Engineer: The target is a secreted protein/lipoprotein from Streptomyces: MPSKSVDPTAASKGSVLAVYGHYWEEQVKAYAKADTKDTDLRKYATKEALGRSIADALSLKQAGNVMRGAPTSDAKVTSIDLDKKTAVIRDCLDVSRWETVEKKSGKVLPFGQGALTRYETVASAEKWGAKWLITKVEPRETGC

The starting design is a nanobody, numbered sequentially along its chain: EVQLVESGGGLVQAGGSLRLSCVASGITISGRRYAWYRQPPGNERDWVATIMVFMILYADSVKGRFTVSRDNAKNTLYLQMNSLEPEDTATYYCWDPENEIWGQGTLVTVSS

Predicted structure:
């Protein structure tokens, strides 16, 4: 059966986007309990991206807060280099339904004054062995 | 070279307000995590607040009284401190965790 592929990188782009989605799903799990233990975050993230998620979970824990809900993503791979094993993802991330909750009271805390809840994010990925991993996430304070 | 410079500290009476500034140079603050810490006289540095893109977290001792914000055009972070108490007396620092850089600090003294 002949294979039709217009973009020889399409399968790799699909894999990168799948990993990017899992990365956010694991952060949702981690931030729901303010703890990255017993999550699959390390399967999908490394370097600065992993460190940032761990630091954010710690900040939630120190504040006595957790998160409820989830972000939604509208991501595309904007560049991919199979020889260098790198990819760049551009996303319009919507966090408006991803709420911070004070654990003791159940109170939903407001977003920061002037915060964009729907904003552009640029993420970087690298292929380590057979697996893509998110390495860096750079939020932009630009609406989308 | 990345630098953080705090200003706006001073002497204020209990119940008063004060706004601290942290001006960053050598880096754009937009989209980055920053934190405020304070060091009361003779004590260790205590976490006050962390600002990210969509989320700001506060220590219990300052919730409802302190507000963090940023002005990307001025590359400046702010800490608005209201309803100040003598226990808020400390040197206040901004912190860039990604570059591991502290500012020099600005002293706030709250008198009875």
């Amino acid at each position: 059966m002949p294979s039709k592929s217009v973009d020889p990188t399409a399968a790799s782009k699909g894999s990168v986007l799948a990993v990017y989605g899992h990365y956010w799903e694991e952060q949702v799990k981690a931030y729901a309990k303010a703890d990255t233990k017993d999550t699959d975050l390390r399967k999908y993230a490394t370097k600065e991206a992993l460190g940032r998620s761990i630091a954010d979970a710690l900040s939630l824990k120190q504040a006595g807060n957790v998160m409820r809900g989830a972000p939604t993503s509208d991501a595309k791979v904007t560049s991919i280099d199979l020889d260098k094993k790198t990819a760049v993802i551009r996303d319009c991330l919507d966090v408006s339904r991803w709420e911070t909750v004070e654990k003791k009271s159940g109170k939903v805390l407001p977003f920061g004054q002037g915060a964009l809840t729907r904003y552009e994010t640029v993420a970087s990925a690298e292929k380590w062995g057979a697996k893509w991993l998110i390495t860096k996430v750079e939020p932009r304070e630009t609406g989308c | 070279e990345v630098q953080l410079v705090e200003s706006g500290g001073g002497l204020v009476q209990a119940g008063g307000s004060l706004r601290l500034s942290c001006v960053a140079s050598g880096i754009t603050i937009s989209g980055r995590r920053y934190a405020w810490y304070r060091q009361p006289p003779g004590n260790e540095r205590d976490w006050v607040a962390t600002i990210m893109v969509f989320m700001i977290l506060y220590a219990d001792s300052v919730k409802g009284r302190f507000t963090v914000s940023r002005d990307n055009a001025k590359n400046t972070l702010y800490l608005q401190m209201n309803s100040l108490e003598p226990e808020d007396t400390a040197t206040y620092y901004c912190w860039d965790p990604e570059n591991e850089i502290w500012g020099q600090g600005t002293l706030v003294t709250v008198s009875s």

How does it sit?

Analyst: These structures are modelled, so every effect on binding is a prediction rather than a measurement. In the binder's CDR2, F54 nestles among target M67, V95, W98 and Y119. Its neighbours V53, M55, I56 and L57 extend the nonpolar contact, while framework W47 rests against target Q62 and A63. Binder R33, K63 and R70 form salt bridges with target D56, E102 and E141, respectively.

Engineer: What does S30N+L57F do to the binder?

Analyst: It is predicted to bind more weakly. Binder S30, in CDR1, only grazes target P139 and E141, while L57 lies against helix residues S59 and L60. The new design has no reliable pose, so neither replacement can be singled out.

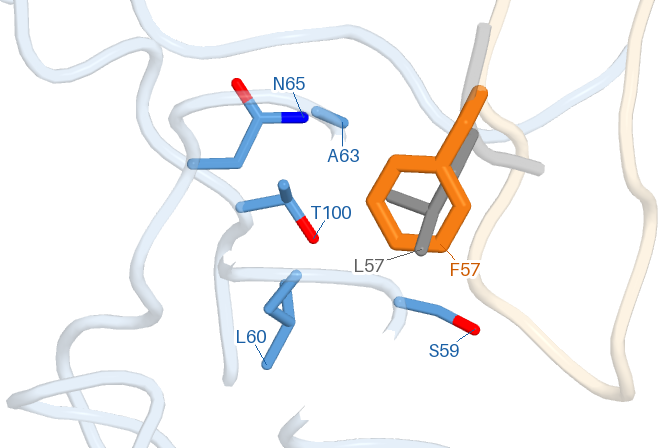
L57F is shown near target S59, L60 and A63, with the old side chain gray, the new one orange and target residues blue. These views use one predicted model apiece and draw its polar contacts as dashes; the text goes by what most predictions agree on, which may be fewer bonds.

Engineer: And S30Q?

Analyst: Predicted binding is about the same. The longer glutamine settles against target E141, which serine only brushes, but the contact brings no evident benefit.

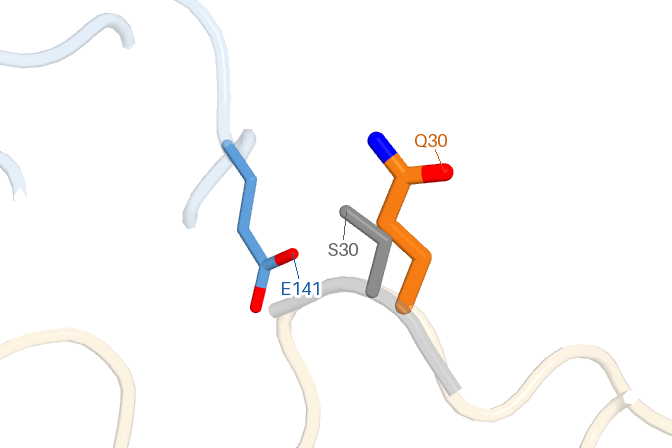
S30Q is shown beside target E141.

Engineer: What about F54D?

Analyst: That design is predicted to bind more weakly, with no dependable pose. Aspartate puts a short, charged side chain where a ring meets target M67, V95, W98 and Y119. Burying a charge in such oily surroundings is probably costly.

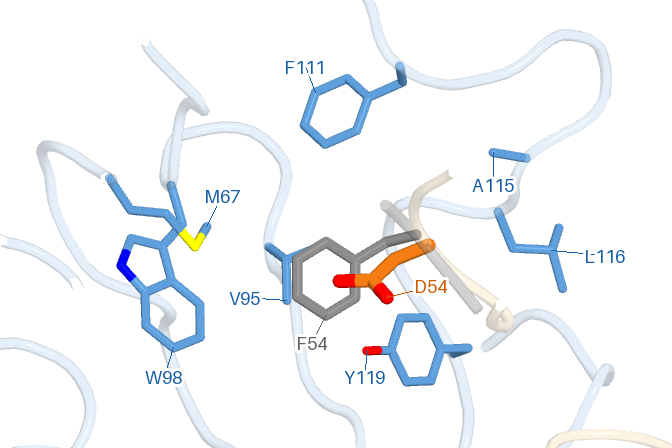
F54D is shown among target M67, V95, W98 and Y119.

Engineer: How does S30I+Y58R fare?

Analyst: The pair is predicted to bind more weakly. Both original residues are peripheral, with binder Y58 in CDR2 just skimming target A63. Those faint contacts don't explain the loss, and the new placement is uncertain.

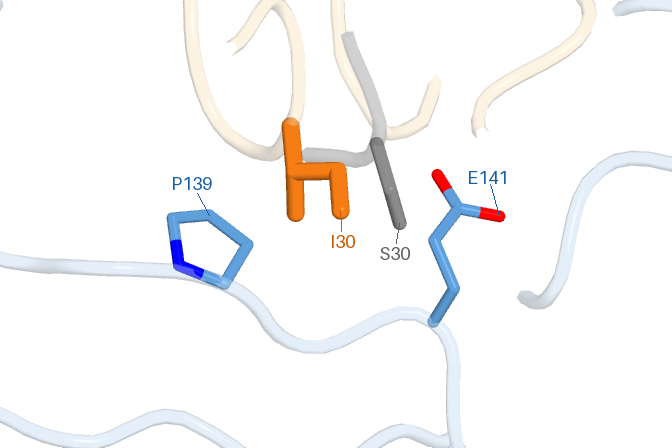
S30I is shown near target P139 and E141.

Engineer: Suppose the design carries S30G+G31D.

Analyst: It is expected to bind more weakly. Binder G31 hydrogen-bonds through its backbone to target E141. Aspartate might repel that glutamate or strain the loop, but there is no trustworthy pose, and S30G could contribute.

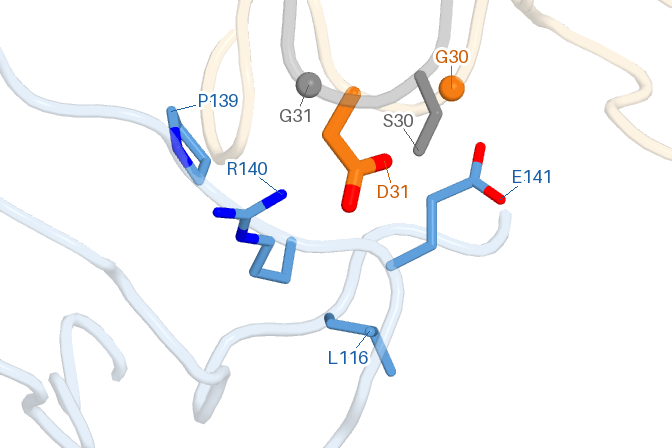
S30G+G31D is shown near target P139, R140 and E141.

Engineer: What happens with Y58W?

Analyst: Predicted binding is essentially unchanged. Tryptophan, like tyrosine, hardly reaches target A63. Elsewhere, target R52 gains a hydrogen bond to the binder's G31 backbone and touches binder R33, bringing positive charges together. Those effects may offset each other.

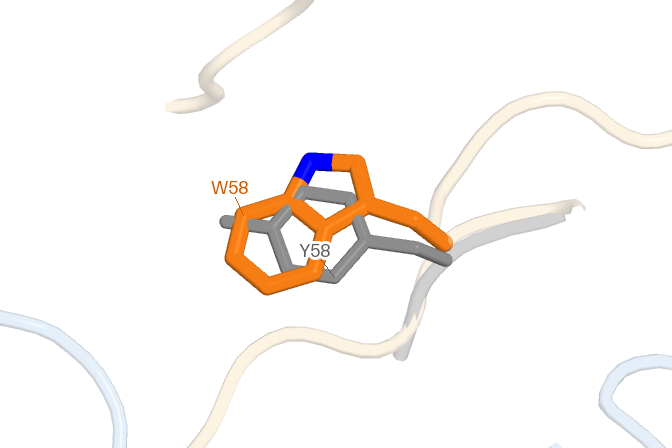
Y58W is shown with no target residue close enough to draw.

Engineer: And F54L+M55W?

Analyst: Together they are predicted to bind more weakly. Binder F54 and M55 both lean on target M67, so this shrinks one partner and enlarges the other. That may spoil the fit, though no convincing pose emerges.

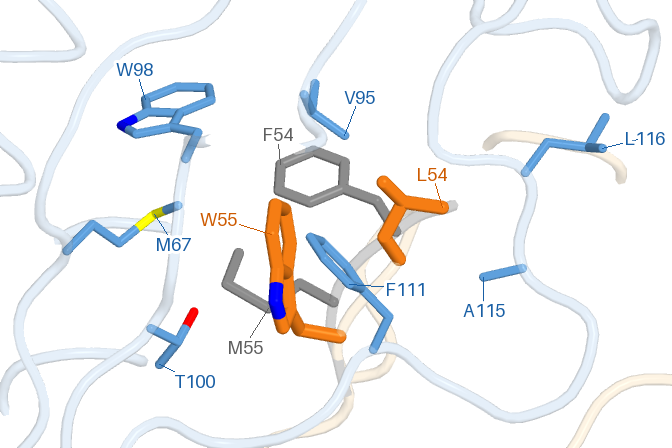
F54L+M55W is shown near target M67, V95, W98 and T100.

Engineer: What does F54D+L57Y give?

Analyst: A design predicted to bind more weakly, without a settled pose. Losing the ring against target W98 and its neighbours is already unfavorable alone, so this says little about tyrosine beside target S59 and L60.

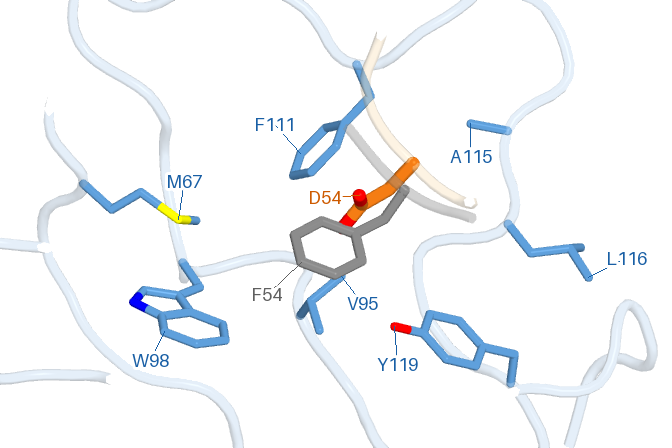
F54D is shown with target M67, W98, F111 and Y119.

Engineer: How about G31T+L57E?

Analyst: The prediction is that it binds more weakly. Threonine restricts the backbone that bonds to target E141, and glutamate replaces a nonpolar contact with the target helix. Either could matter, and the pose is unresolved.

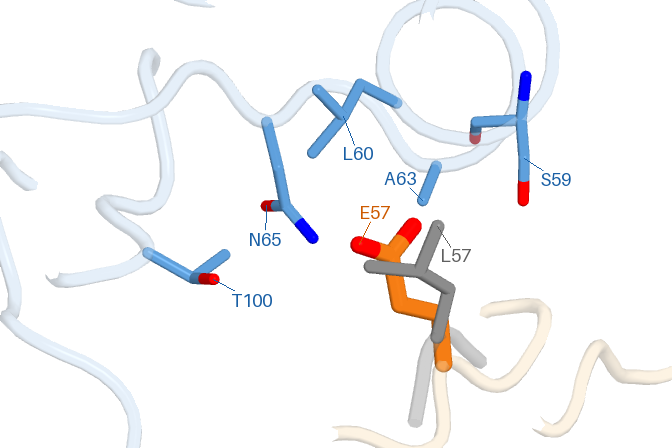
L57E is shown beside target S59, L60 and A63.

Engineer: What about G31H+M55F?

Analyst: This too is predicted to bind more weakly. Rings replace the glycine beside target E141 and the flexible methionine on target M67. Crowding is plausible, but no reliable pose locates the trouble.

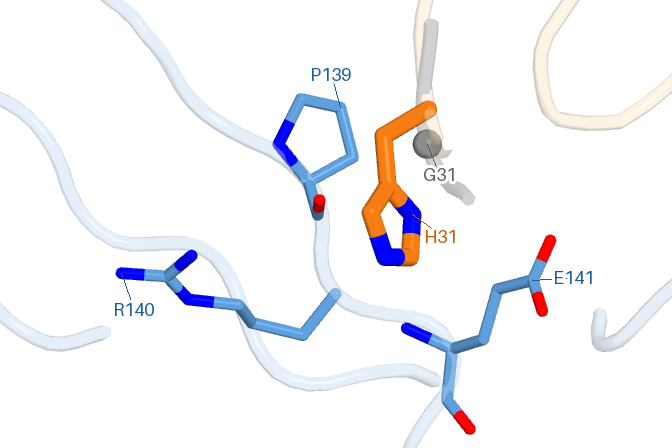
G31H is shown near target P139, R140 and E141.

Engineer: And F54L alone?

Analyst: It is predicted to bind more weakly, and its placement is uncertain. Leucine stays nonpolar but lacks the broad ring that meets target W98 and Y119. With the aspartate result, this suggests the pocket needs size and shape as well as hydrophobicity.

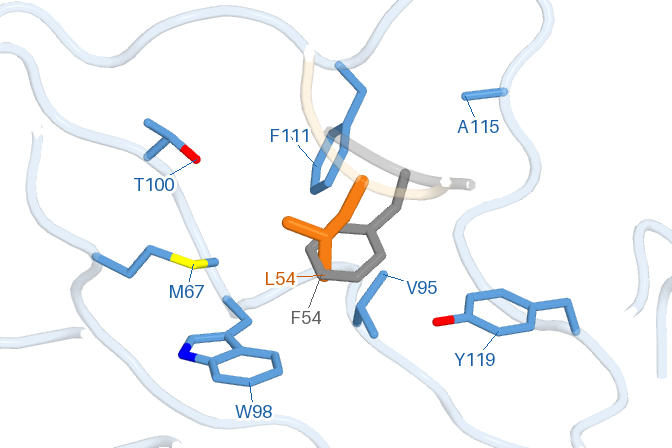
F54L is shown among target M67, V95, W98 and Y119.

Engineer: What does L57E do by itself?

Analyst: The design is expected to bind more weakly, with no firm pose. Leucine covers target S59 and L60, and a carboxylate is probably a poor substitute against that uncharged stretch of helix.

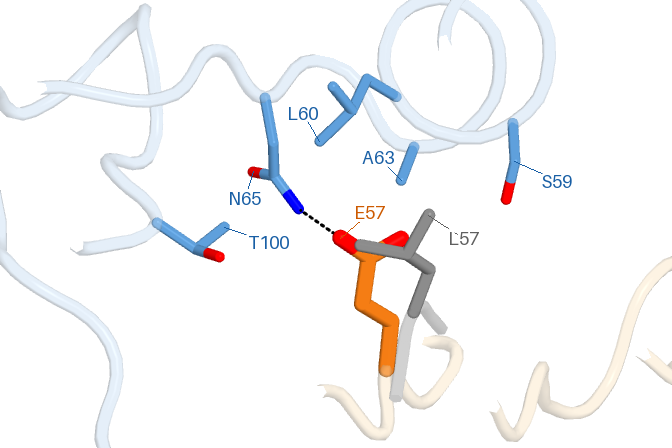
L57E is shown near target S59, L60, A63 and N65.

Engineer: What comes of V53L+L57A?

Analyst: It is predicted to bind more weakly. Binder V53 fits against target Y119 and P139, where leucine may be too long, while alanine at 57 offers the helix less surface. With both changed and no credible pose, the cause stays open.

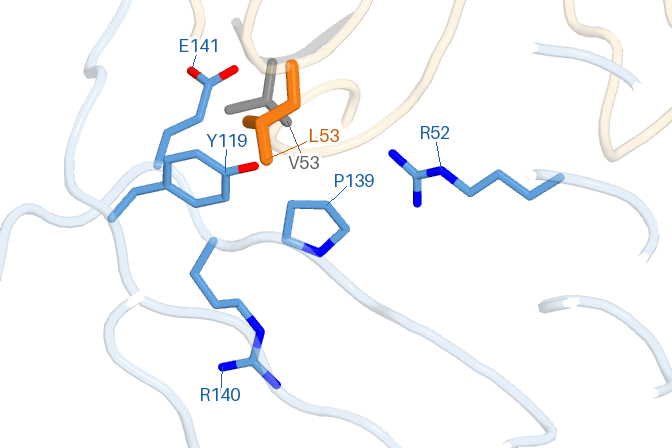
V53L, laid onto the earlier design's pose, is shown near target R52, Y119 and P139.

Engineer: And I56F?

Analyst: It is predicted to bind far more tightly and becomes the working design. Isoleucine touches target G112, whereas phenylalanine also reaches A115. A flat ring plausibly suits a loop whose small residues leave the backbone exposed. Binder M55 also picks up target L60, binder L57 picks up A63, and the G31 backbone bonds to target R52, so the gain may reflect better seating overall.

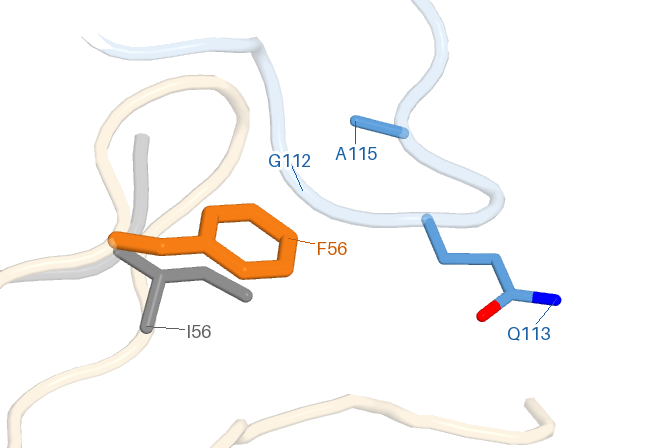
I56F is shown beside target G112, Q113 and A115.

Engineer: With that in place, what does S30E+R33N do?

Analyst: The pair is predicted to bind more tightly, and both join the working design. In the I56F design, binder S30 hydrogen-bonds to target E141; glutamate instead lies against that residue and bonds to its backbone. In CDR1, R33 touches target A55, hydrogen-bonds to S59 and forms a salt bridge with D56, whereas asparagine has just a hydrogen bond to D56. Removing a positive charge near target R52 might help, but neither replacement can take the credit alone.

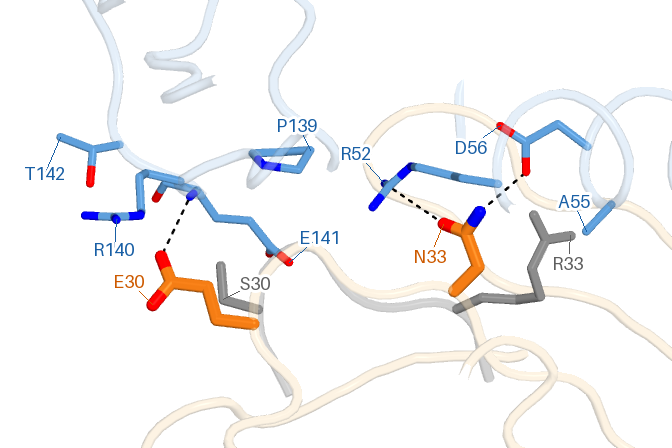
S30E+R33N is shown with target R52, A55, D56, R140 and E141.

Engineer: What if N33V follows?

Analyst: That is predicted to bind far more weakly, so asparagine stays. Valine's side chain cannot hydrogen-bond and scarcely meets target D56. The aspartate probably needs a polar partner, which both arginine and asparagine supply.

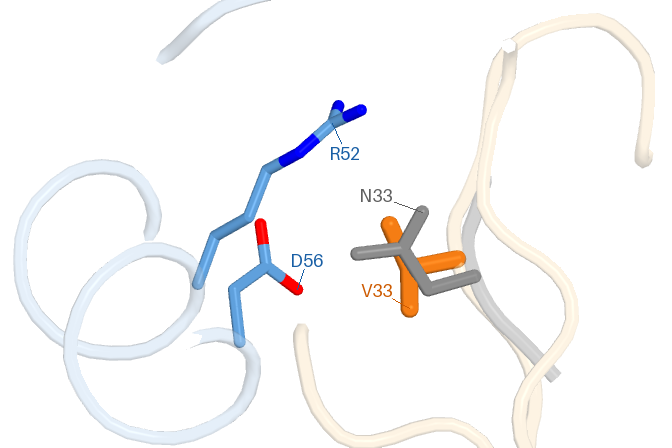
N33V is shown near target R52 and D56.

Engineer: And M55I+P97V?

Analyst: This design is predicted to bind more tightly, and both replacements are kept. Isoleucine retains methionine's contact with target M67 but gives up L60. In CDR3, proline has no consistent target contact, and valine only brushes A55 and S59. The contacts don't explain the gain, and the two effects cannot be separated.

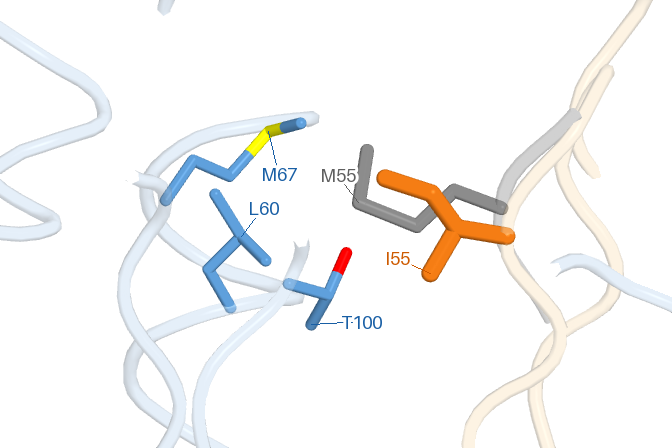
M55I is shown near target L60, M67 and T100.

Engineer: Which design comes out best overall?

Analyst: The one carrying S30E+R33N+M55I+I56F+P97V, which has a confidently modelled interface and is predicted to bind far more tightly than the start.

Its sequence is: EVQLVESGGGLVQAGGSLRLSCVASGITIEGRNYAWYRQPPGNERDWVATIMVFIFLYADSVKGRFTVSRDNAKNTLYLQMNSLEPEDTATYYCWDVENEIWGQGTLVTVSS

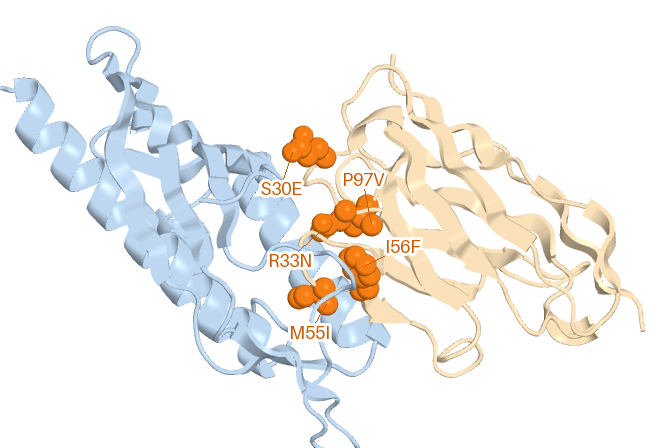
The whole final complex is shown with the target pale blue, the binder pale orange and side chains that differ from the start as orange spheres.

Engineer: So what does this target want from a binder?

Analyst: The predictions favor a nonpolar CDR2 centred on phenylalanine at 54. In the final model, its ring sits among target M67, V95, W98, F111 and Y119, and its backbone bonds to G112. They also favor an aromatic ring at 56 against G112. Aliphatic residues complete the patch: binder V53 on target Y119 and P139, I55 on M67, and L57 on S59 and A63.

Around that, they favor a hydrogen-bond donor at binder 33 for target D56. The final model also pairs binder E30, R70 and N72 with target E141, the G31 backbone and E98 with R52, Y37 and W47 with Q62, and K63 with E102, though their individual contributions are unknown.

The predictions argue against leucine or aspartate at 54, glutamate at 57 and valine at 33. Glycine looks the safer choice at 31, although it is only ever replaced alongside another residue.